# Replacements in a minibinder against a DUF433 protein

The target is a DUF433 domain-containing protein from Methylobacterium. Its site is mostly helical, with nonpolar patches among acidic and basic side chains.

Target sequence: MPLARHALTVPEAAFVTRSSVRGVNCEIDAGIVAGRGQTAREIGSADLLYLAAVRDLRVDLAPALRQRLRDAIAAAHEAHGNTARIGHLSVALDVVEAELADRLRILDQLRDEAIERNAEVLGGEPVLRGTRIPARHVADMVRQGTSPETLAEEFDLTPDQVSAAILFDRVSPRQGRPPRKARRVVPAP

Starting 64-residue minibinder: DVEEDQEEIARLYNELKDVLGSKGEKKMNQFYSIMEAIYEVFDPEEANKIIISFIKLRLKKYSR

A model of the two together, with the target as the first chain:
């Protein structure tokens, strides 16, 4: 049974694993994470476990070790094991799954309950459910300095709706938007 | 300043946690994840102001 209900995009995976989009893309470009797919990047449960497991360590780990970790995690996950091992190293997959749980729930609720697409509404533009207000427009106003208090008042939105707009914009950004700034980059000499 | 705002966030966060009580633990965990995501998107000074606004809105919504 997959950890995530659906394969995730790069921004969704970055959100769920508390990684950056750039970090996820680097792992794809290195061939370690899913993703030499022809037209779309789809990130599955084993990749999510790997990305979460190495999140704070990735830049300190050689690519060959990261590949071995990813393979061990995938094998253990497929076997429904709680531990992935390479040599004397092990990853507690049940702990990693617990770390992902809240963000996976938020993502599912965002997609299932907060955001609505209807071809007859604004050409299918994602709107906050129960409104005709594009989620990305609300997110843009926050980025431009409009407070959530003002947005709630001006558009008759709840705090949960404003939060959903911000999160949706993060996990499904408009095309052409610059990548989010990397949290930390530690160059290898 | 960033440190003063962060102390206000801690106070308001605990107040919200108290208002929601034990039944609100799931909502508080989800809100904590939202706070983390806001810090990942916005500079700390801006993120703090946004989070303070969210907590105040939630306090208004969920007060008894």
């Amino acid at each position: 049974m997959p950890l995530a209900r659906h394969a995730l995009t790069v921004p969704e995976a970055a959100f769920v694993t508390r990684s950056s989009v750039r970090g996820v893309n680097c792992e794809i470009d290195a061939g370690i994470v899913a993703g030499r797919g022809q037209t779309a990047r789809e990130i599955g449960s084993a990749d999510l476990l790997y990305l979460a497991a190495v999140r704070d360590l990735r830049v300190d780990l050689a690519p060959a070790l990261r590949q071995r970790l990813r393979d061990a995690i995938a094998a253990a996950h497929e076997a429904h094991g709680n531990t992935a091992r390479i040599g004397h190293l092990s990853v507690a997959l049940d702990v990693v799954e617990a770390e992902l749980a809240d963000r996976l729930r938020i993502l599912d609720q965002l997609r299932d309950e907060a955001i609505e697409r209807n071809a007859e509404v604004l050409g299918g533009e994602p709107v906050l459910r129960g409104t005709r207000i594009p989620a990305r427009h609300v997110a843009d106003m926050v980025r431009q300095g409009t407070s959530p208090e003002t947005l709630a008042e001006e558009f008759d939105l709840t705090p949960d709706q404003v939060s959903a707009a911000i999160l949706f914009d993060r996990v499904s950004p408009r095309q052409g938007r610059p990548p989010r700034k990397a949290r930390r980059v530690v160059p290898a000499p | 300043d960033v440190e003063e705002d962060q102390e206000e966030i801690a106070r308001l966060y605990n107040e919200l946690k108290d208002v929601l009580g034990s039944k609100g633990e799931k909502k508080m965990n989800q809100f904590y994840s939202i706070m983390e995501a806001i810090y990942e998107v916005f500079d700390p000074e801006e993120a703090n102001k946004i989070i303070i606004s969210f907590i105040k809105l939630r306090l208004k919504k969920y007060s008894r």

All structures and outcomes are computed rather than measured, and changes in binding express how a model judges each predicted interface.

## Trial 1. E40→D

Binder E40, in helix 2, forms salt bridges with target R103 and R170. E40→D is predicted to yield a looser binder than the starting design and is dropped. D40 keeps only the R170 bridge, probably because the shorter side chain cannot span both arginines.

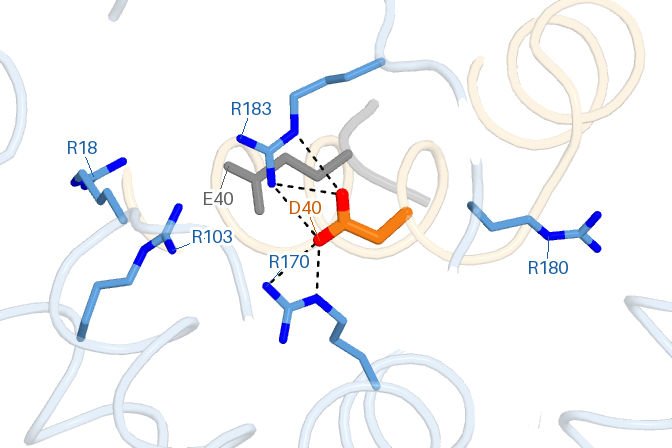
E40→D, with the old side chain gray, the new one orange, and target residues including R103 and R170 blue. In every panel, a dashed line is a polar contact in that particular model; the text follows the consensus of the predictions, so the two can differ.

## Trial 2. R58→Y

Binder R58, in helix 3, lies against target P159, pairs with D160 and hydrogen-bonds to S163. Upon R58→Y, the complex is predicted to form far more readily, making this the best design so far.

Y58 rests on target P159 and D160 and hydrogen-bonds to the latter. Binder K27 now bridges to D160, and binder S53 gains a hydrogen bond to target E149. The ring may cover this surface better while the lysine takes over the charge pairing.

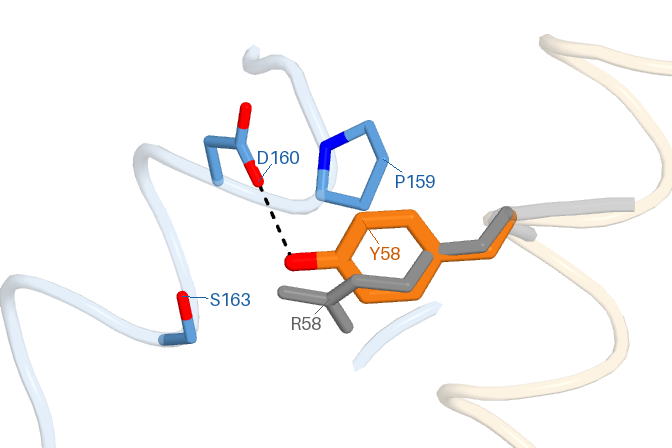
R58→Y beside target P159, D160 and S163.

## Trial 3. Q30→N/S53→I

Binder Q30 touches target I106 and hydrogen-bonds to Q109, while binder S53 sits against target P148 and hydrogen-bonds to E149. Carrying Q30→N/S53→I, the binder is greatly impaired in predicted binding, and both replacements are discarded.

No reliable pose emerges, so contacts cannot explain the loss. Isoleucine lacks serine's hydroxyl and asparagine has less reach than glutamine, and either could matter.

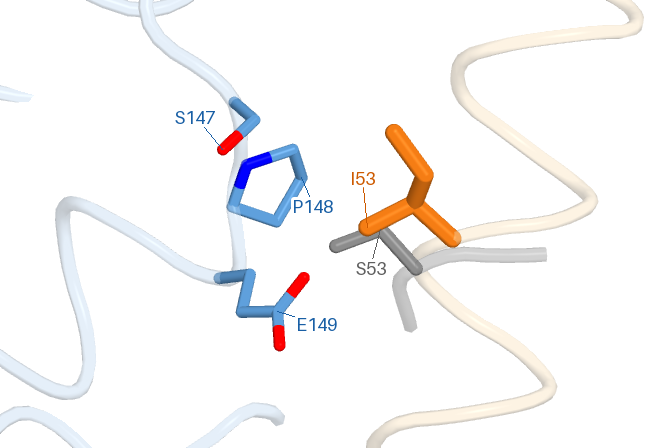
S53→I beside target S147, P148 and E149.

## Trial 4. I50→T

Binder I50, in helix 3, contacts target V142 and P148. With I50→T in place, the binder is expected to bind far more loosely, so isoleucine stays.

T50 reaches only P148, and despite new contacts elsewhere, binder S53 loses some of its hold on target E149. A smaller, polar side chain seems poorly suited to this nonpolar patch.

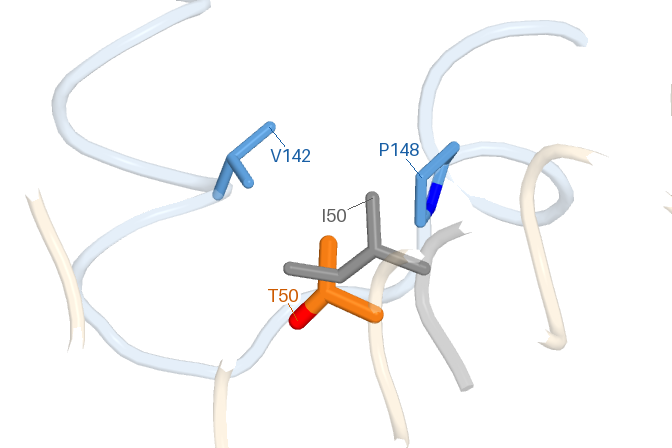
I50→T beside target V142 and P148.

## Trial 5. I34→V/E36→Q

In helix 2, binder I34 touches target S163, and binder E36 bridges to target R18 and R103. I34→V/E36→Q yields a much looser binder in the prediction and is not kept.

The pose shifts, placing V34 against target P148 and P159 and leaving Q36 without a stable partner. Losing the charge may release helix 2, although the smaller valine could also contribute.

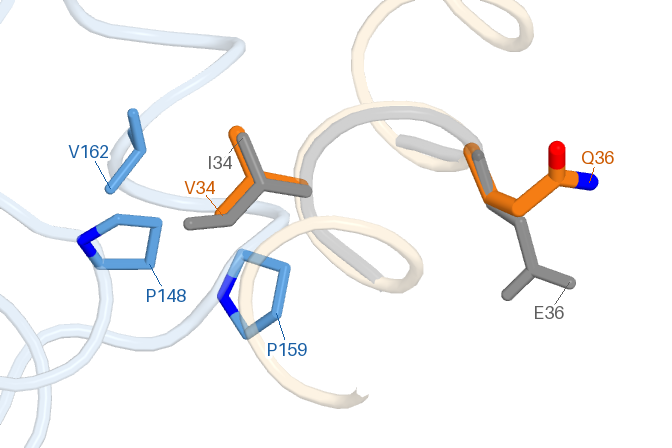
I34→V/E36→Q near target P148, P159 and V162, with the old binder overlaid on the new pose.

## Trial 6. I50→F/K56→E/Y58→L

Along helix 3, binder I50 meets target V142 and P148, K56 grazes target E149, and Y58 covers target P159 and D160. Upon I50→F/K56→E/Y58→L, the modelled complex forms far less readily, and the set is rejected.

The binder cannot be placed with confidence. Crowding by phenylalanine, repulsion between glutamates and loss of the tyrosine hydrogen bond are all possible causes.

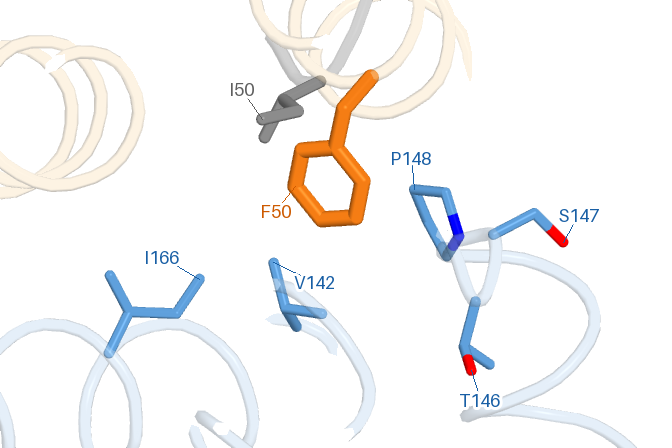
I50→F among target V142, P148 and I166.

## Trial 7. S33→K/E36→N/E40→A

Binder S33 lightly contacts target R18, D102, R103 and I106, while binder E36 and E40 together pair with target R18, R103 and R170. Carrying S33→K/E36→N/E40→A, the binder is impaired in computed binding, and the best design so far stands.

The pose is different: K33 lies on target P159, N36 has no lasting contact, and A40 brushes target I106. Removing two acids and adding a base plausibly makes helix 2 a poorer match for the arginines.

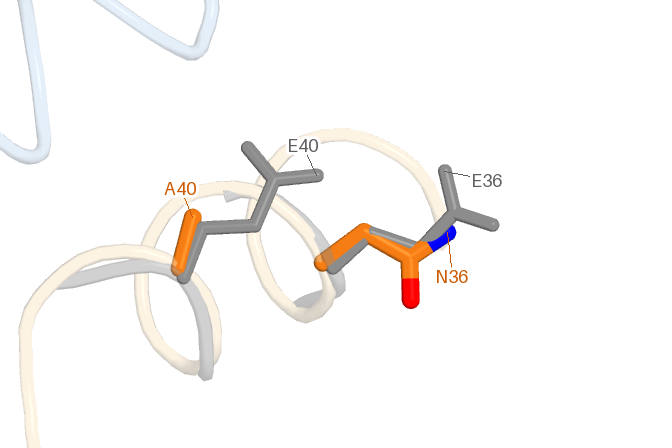
E36→N/E40→A, with the old binder overlaid on the new pose and no target residue near enough to draw.

## Trial 8. Q30→D/A37→V

In helix 2, binder Q30 contacts target I106 and Q109, and binder A37 touches target F15. With Q30→D/A37→V in place, the binder is predicted to bind more tightly, and both replacements carry forward.

D30 bridges to target R105 while staying against I106, and V37 reaches target R170 as well as F15. Binder I34 gains contact with target L167, but binder E40 loses its R103 bridge. The new charge pair, fuller nonpolar packing or both may account for the gain.

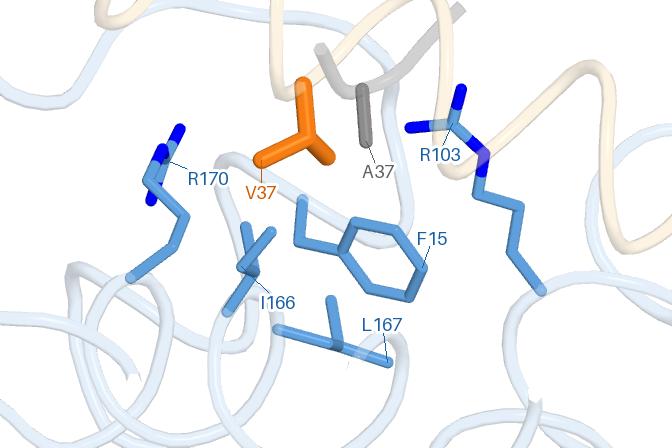
A37→V among target F15, L167 and R170.

## Trial 9. E36→A/F42→Y/F54→Y

Binder E36 pairs with target R18 and R103, binder loop residue F42 lies on target V142 and R143, and binder F54 sits among target P148, V162, S163 and I166. E36→A/F42→Y/F54→Y is predicted to yield a far looser binder and is dropped.

In a shifted pose, A36 only skims R103, Y42 keeps the old partners, and Y54 retains just S163, with a hydrogen bond. The lost salt bridges and a hydroxyl in a largely nonpolar pocket are both plausible causes.

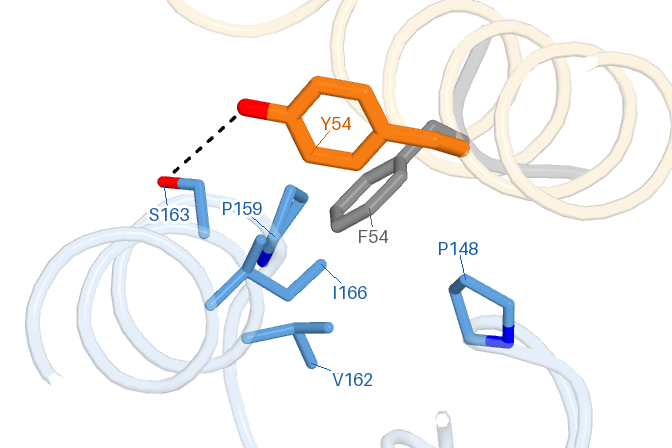
F54→Y among target P148, V162, S163 and I166.

## Trial 10. Y62→F

Binder Y62, near the end of helix 3, has no persistent target contact. Upon Y62→F, the complex is expected to form about as readily, and tyrosine stays. F62 also finds no partner, suggesting that the hydroxyl matters little to the interface.

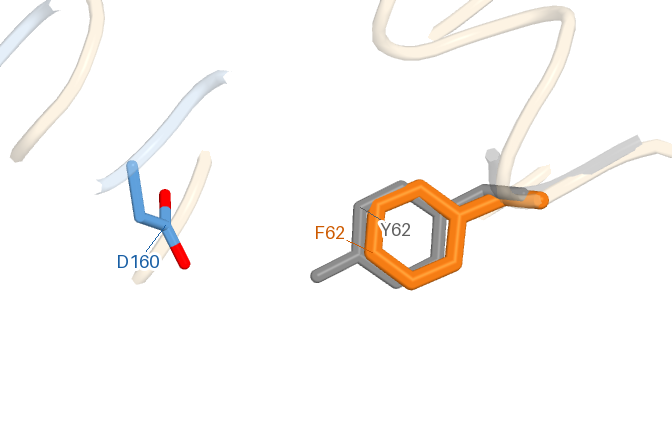
Y62→F with target D160.

## Trial 11. K26→R/F42→Y

Binder K26, in helix 2, lies against the like-charged target R105, and binder F42 contacts target V142 and R143. Carrying K26→R/F42→Y, the binder is essentially unchanged in predicted binding, and neither replacement is kept.

R26 bridges to target D102 but remains beside R105. Y42 gives up V142 and hydrogen-bonds to the R143 backbone. Its tolerance here suggests that the loss in trial 9 arises mainly at position 36, position 54 or both.

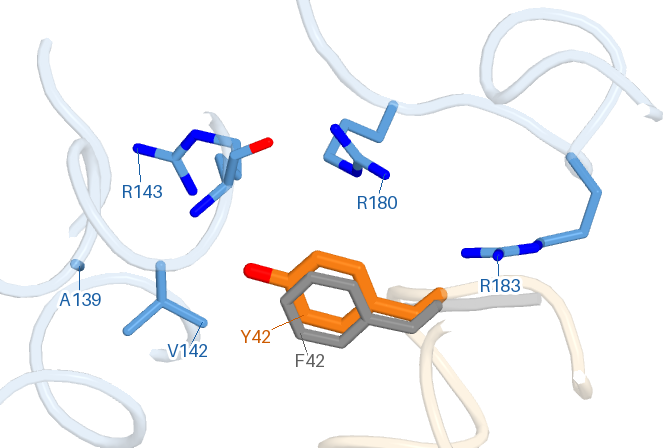
F42→Y beside target A139, V142 and R143.

## Trial 12. E40→D/V41→D/F54→L

Binder E40 bridges to target R170, which binder V41 scarcely reaches, and binder F54 contacts target P148, V162, S163 and I166. With E40→D/V41→D/F54→L in place, the binder is modelled to bind more tightly and becomes the best design so far.

Both aspartates pair with R170, and L54 fits against target P148, P159 and V162. Binder I38 now meets target I166, and binder K61 bridges to target D160. E40→D may cost less than in trial 1 because its R103 bridge is already gone, but no single replacement can be credited.

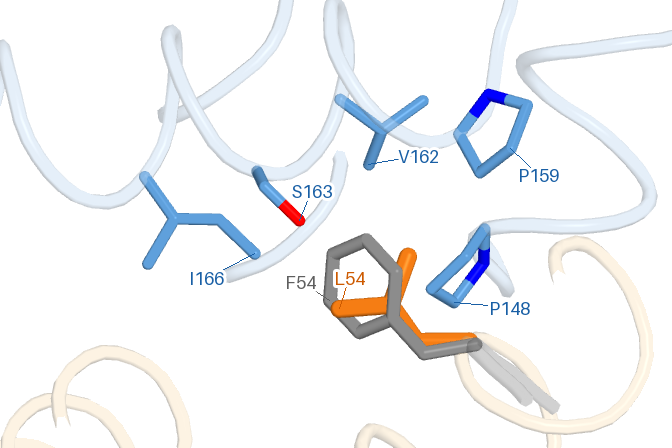
F54→L among target P148, P159 and V162.

## Trial 13. D40→Q/L54→V/L57→K

Binder D40 pairs with target R170, L54 contacts target P148, P159 and V162, and L57 covers target P148, E149, A152 and P159. D40→Q/L54→V/L57→K yields a far looser binder by computation and is discarded.

Q40 offers R170 a hydrogen bond in place of the salt bridge, V54 keeps only P148, and K57 loses P148 and A152. Weaker charge pairing and thinner nonpolar packing may both contribute.

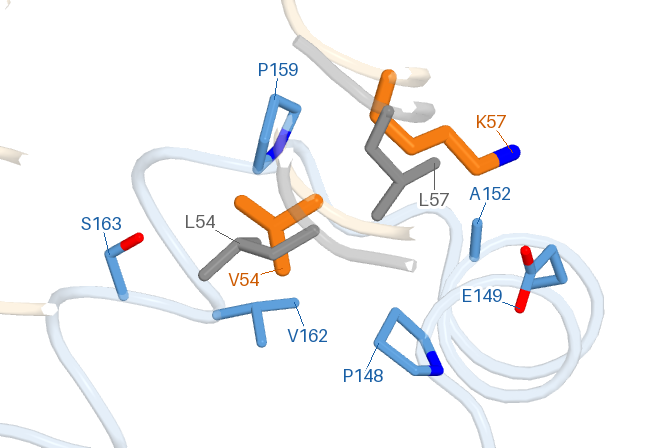
L54→V/L57→K near target P148, E149, A152 and P159.

## Trial 14. D43→Y

Binder loop residue D43 bridges to target K181. Upon D43→Y, the predicted complex forms about as readily, and aspartate stays. Y43 hydrogen-bonds to the backbone of target R184 instead, so either this compensates or the bridge contributes little.

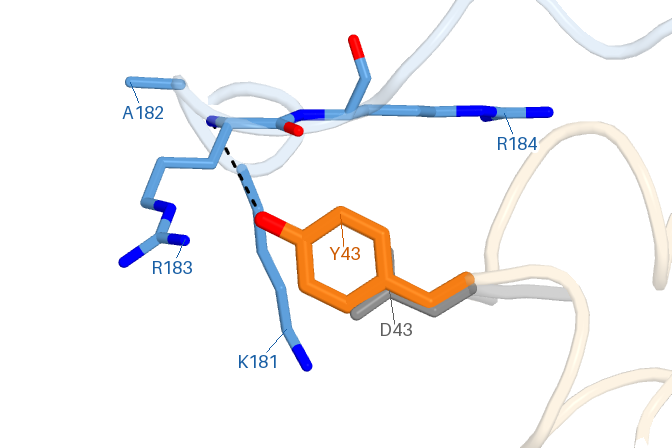
D43→Y beside target K181 and R184.

## Trial 15. D43→M

Binder D43, still paired with target K181, now becomes methionine. Carrying D43→M, the binder is about level with the best design so far in modelled binding, and the replacement is not kept.

M43 holds no consistent contact, although binder S33 gains one with target R103. Together with trial 14, this suggests that the K181 bridge is dispensable.

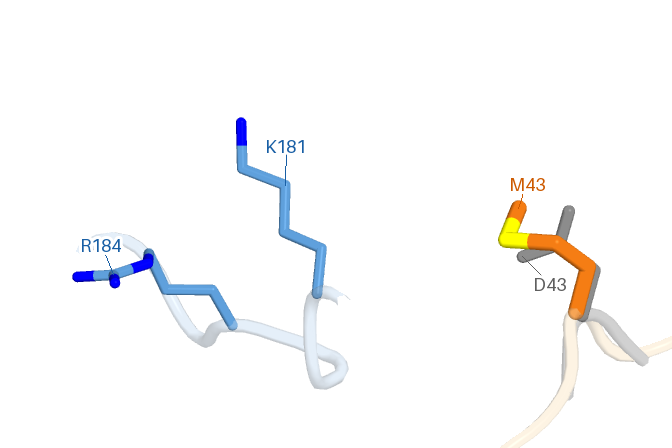
D43→M beside target K181 and R184.

## Trial 16. L57→A

Binder L57, in helix 3, spans target P148, E149, A152 and P159. With L57→A in place, the binder is expected to bind much as before, and leucine stays.

A57 touches only P159. Binder K60 gains a bridge to target E153, while binder K61 loses its bridge to target D160. Leucine's bulk appears less important than its contacts imply.

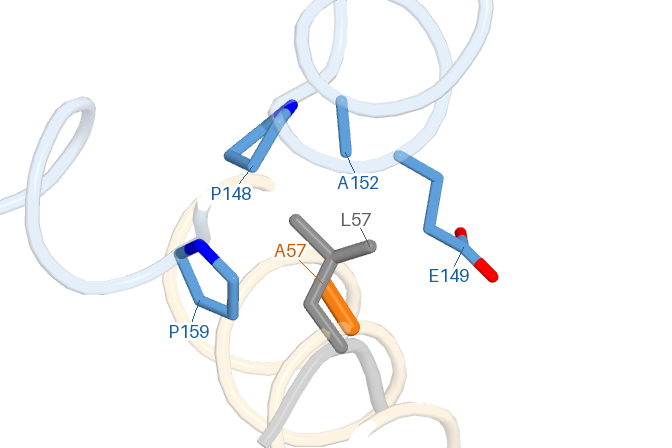
L57→A beside target P148, E149, A152 and P159.

## Final design and target preferences

The best design overall comes from trial 12. It carries Q30→D/A37→V/E40→D/V41→D/F54→L/R58→Y and is predicted to bind far better than the start, with a confidently modelled interface.

Final sequence: DVEEDQEEIARLYNELKDVLGSKGEKKMNDFYSIMEVIYDDFDPEEANKIIISLIKLYLKKYSR

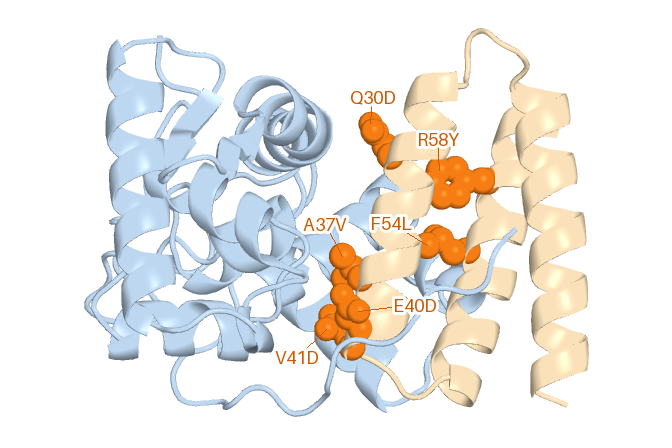
The final complex, with the target pale blue, the binder pale orange, and side chains that differ from the start as orange spheres.

On binder helix 2, the predictions favor acids facing the target's arginines: D30 at R105, E36 at R18 and R103, and D40 and D41 at R170. Between them, nonpolar binder I34, V37 and I38 meet target L167, F15 and I166, respectively. Most of this evidence comes from combined replacements.

On helix 3, the clearest preferences are tyrosine at 58, against target P159 and D160, and isoleucine at 50, against target V142 and P148. The favored design also has a hydrogen-bonding serine at 53 and a nonpolar leucine at 54. Binder positions 43 and 62 tolerate the replacements tried, and 57 accepts alanine.

The predictions disfavor a small polar residue at 50, shortening an acid that spans two arginines, and combinations that strip negative charge from 36 or 40, including those that also put tyrosine or valine at 54.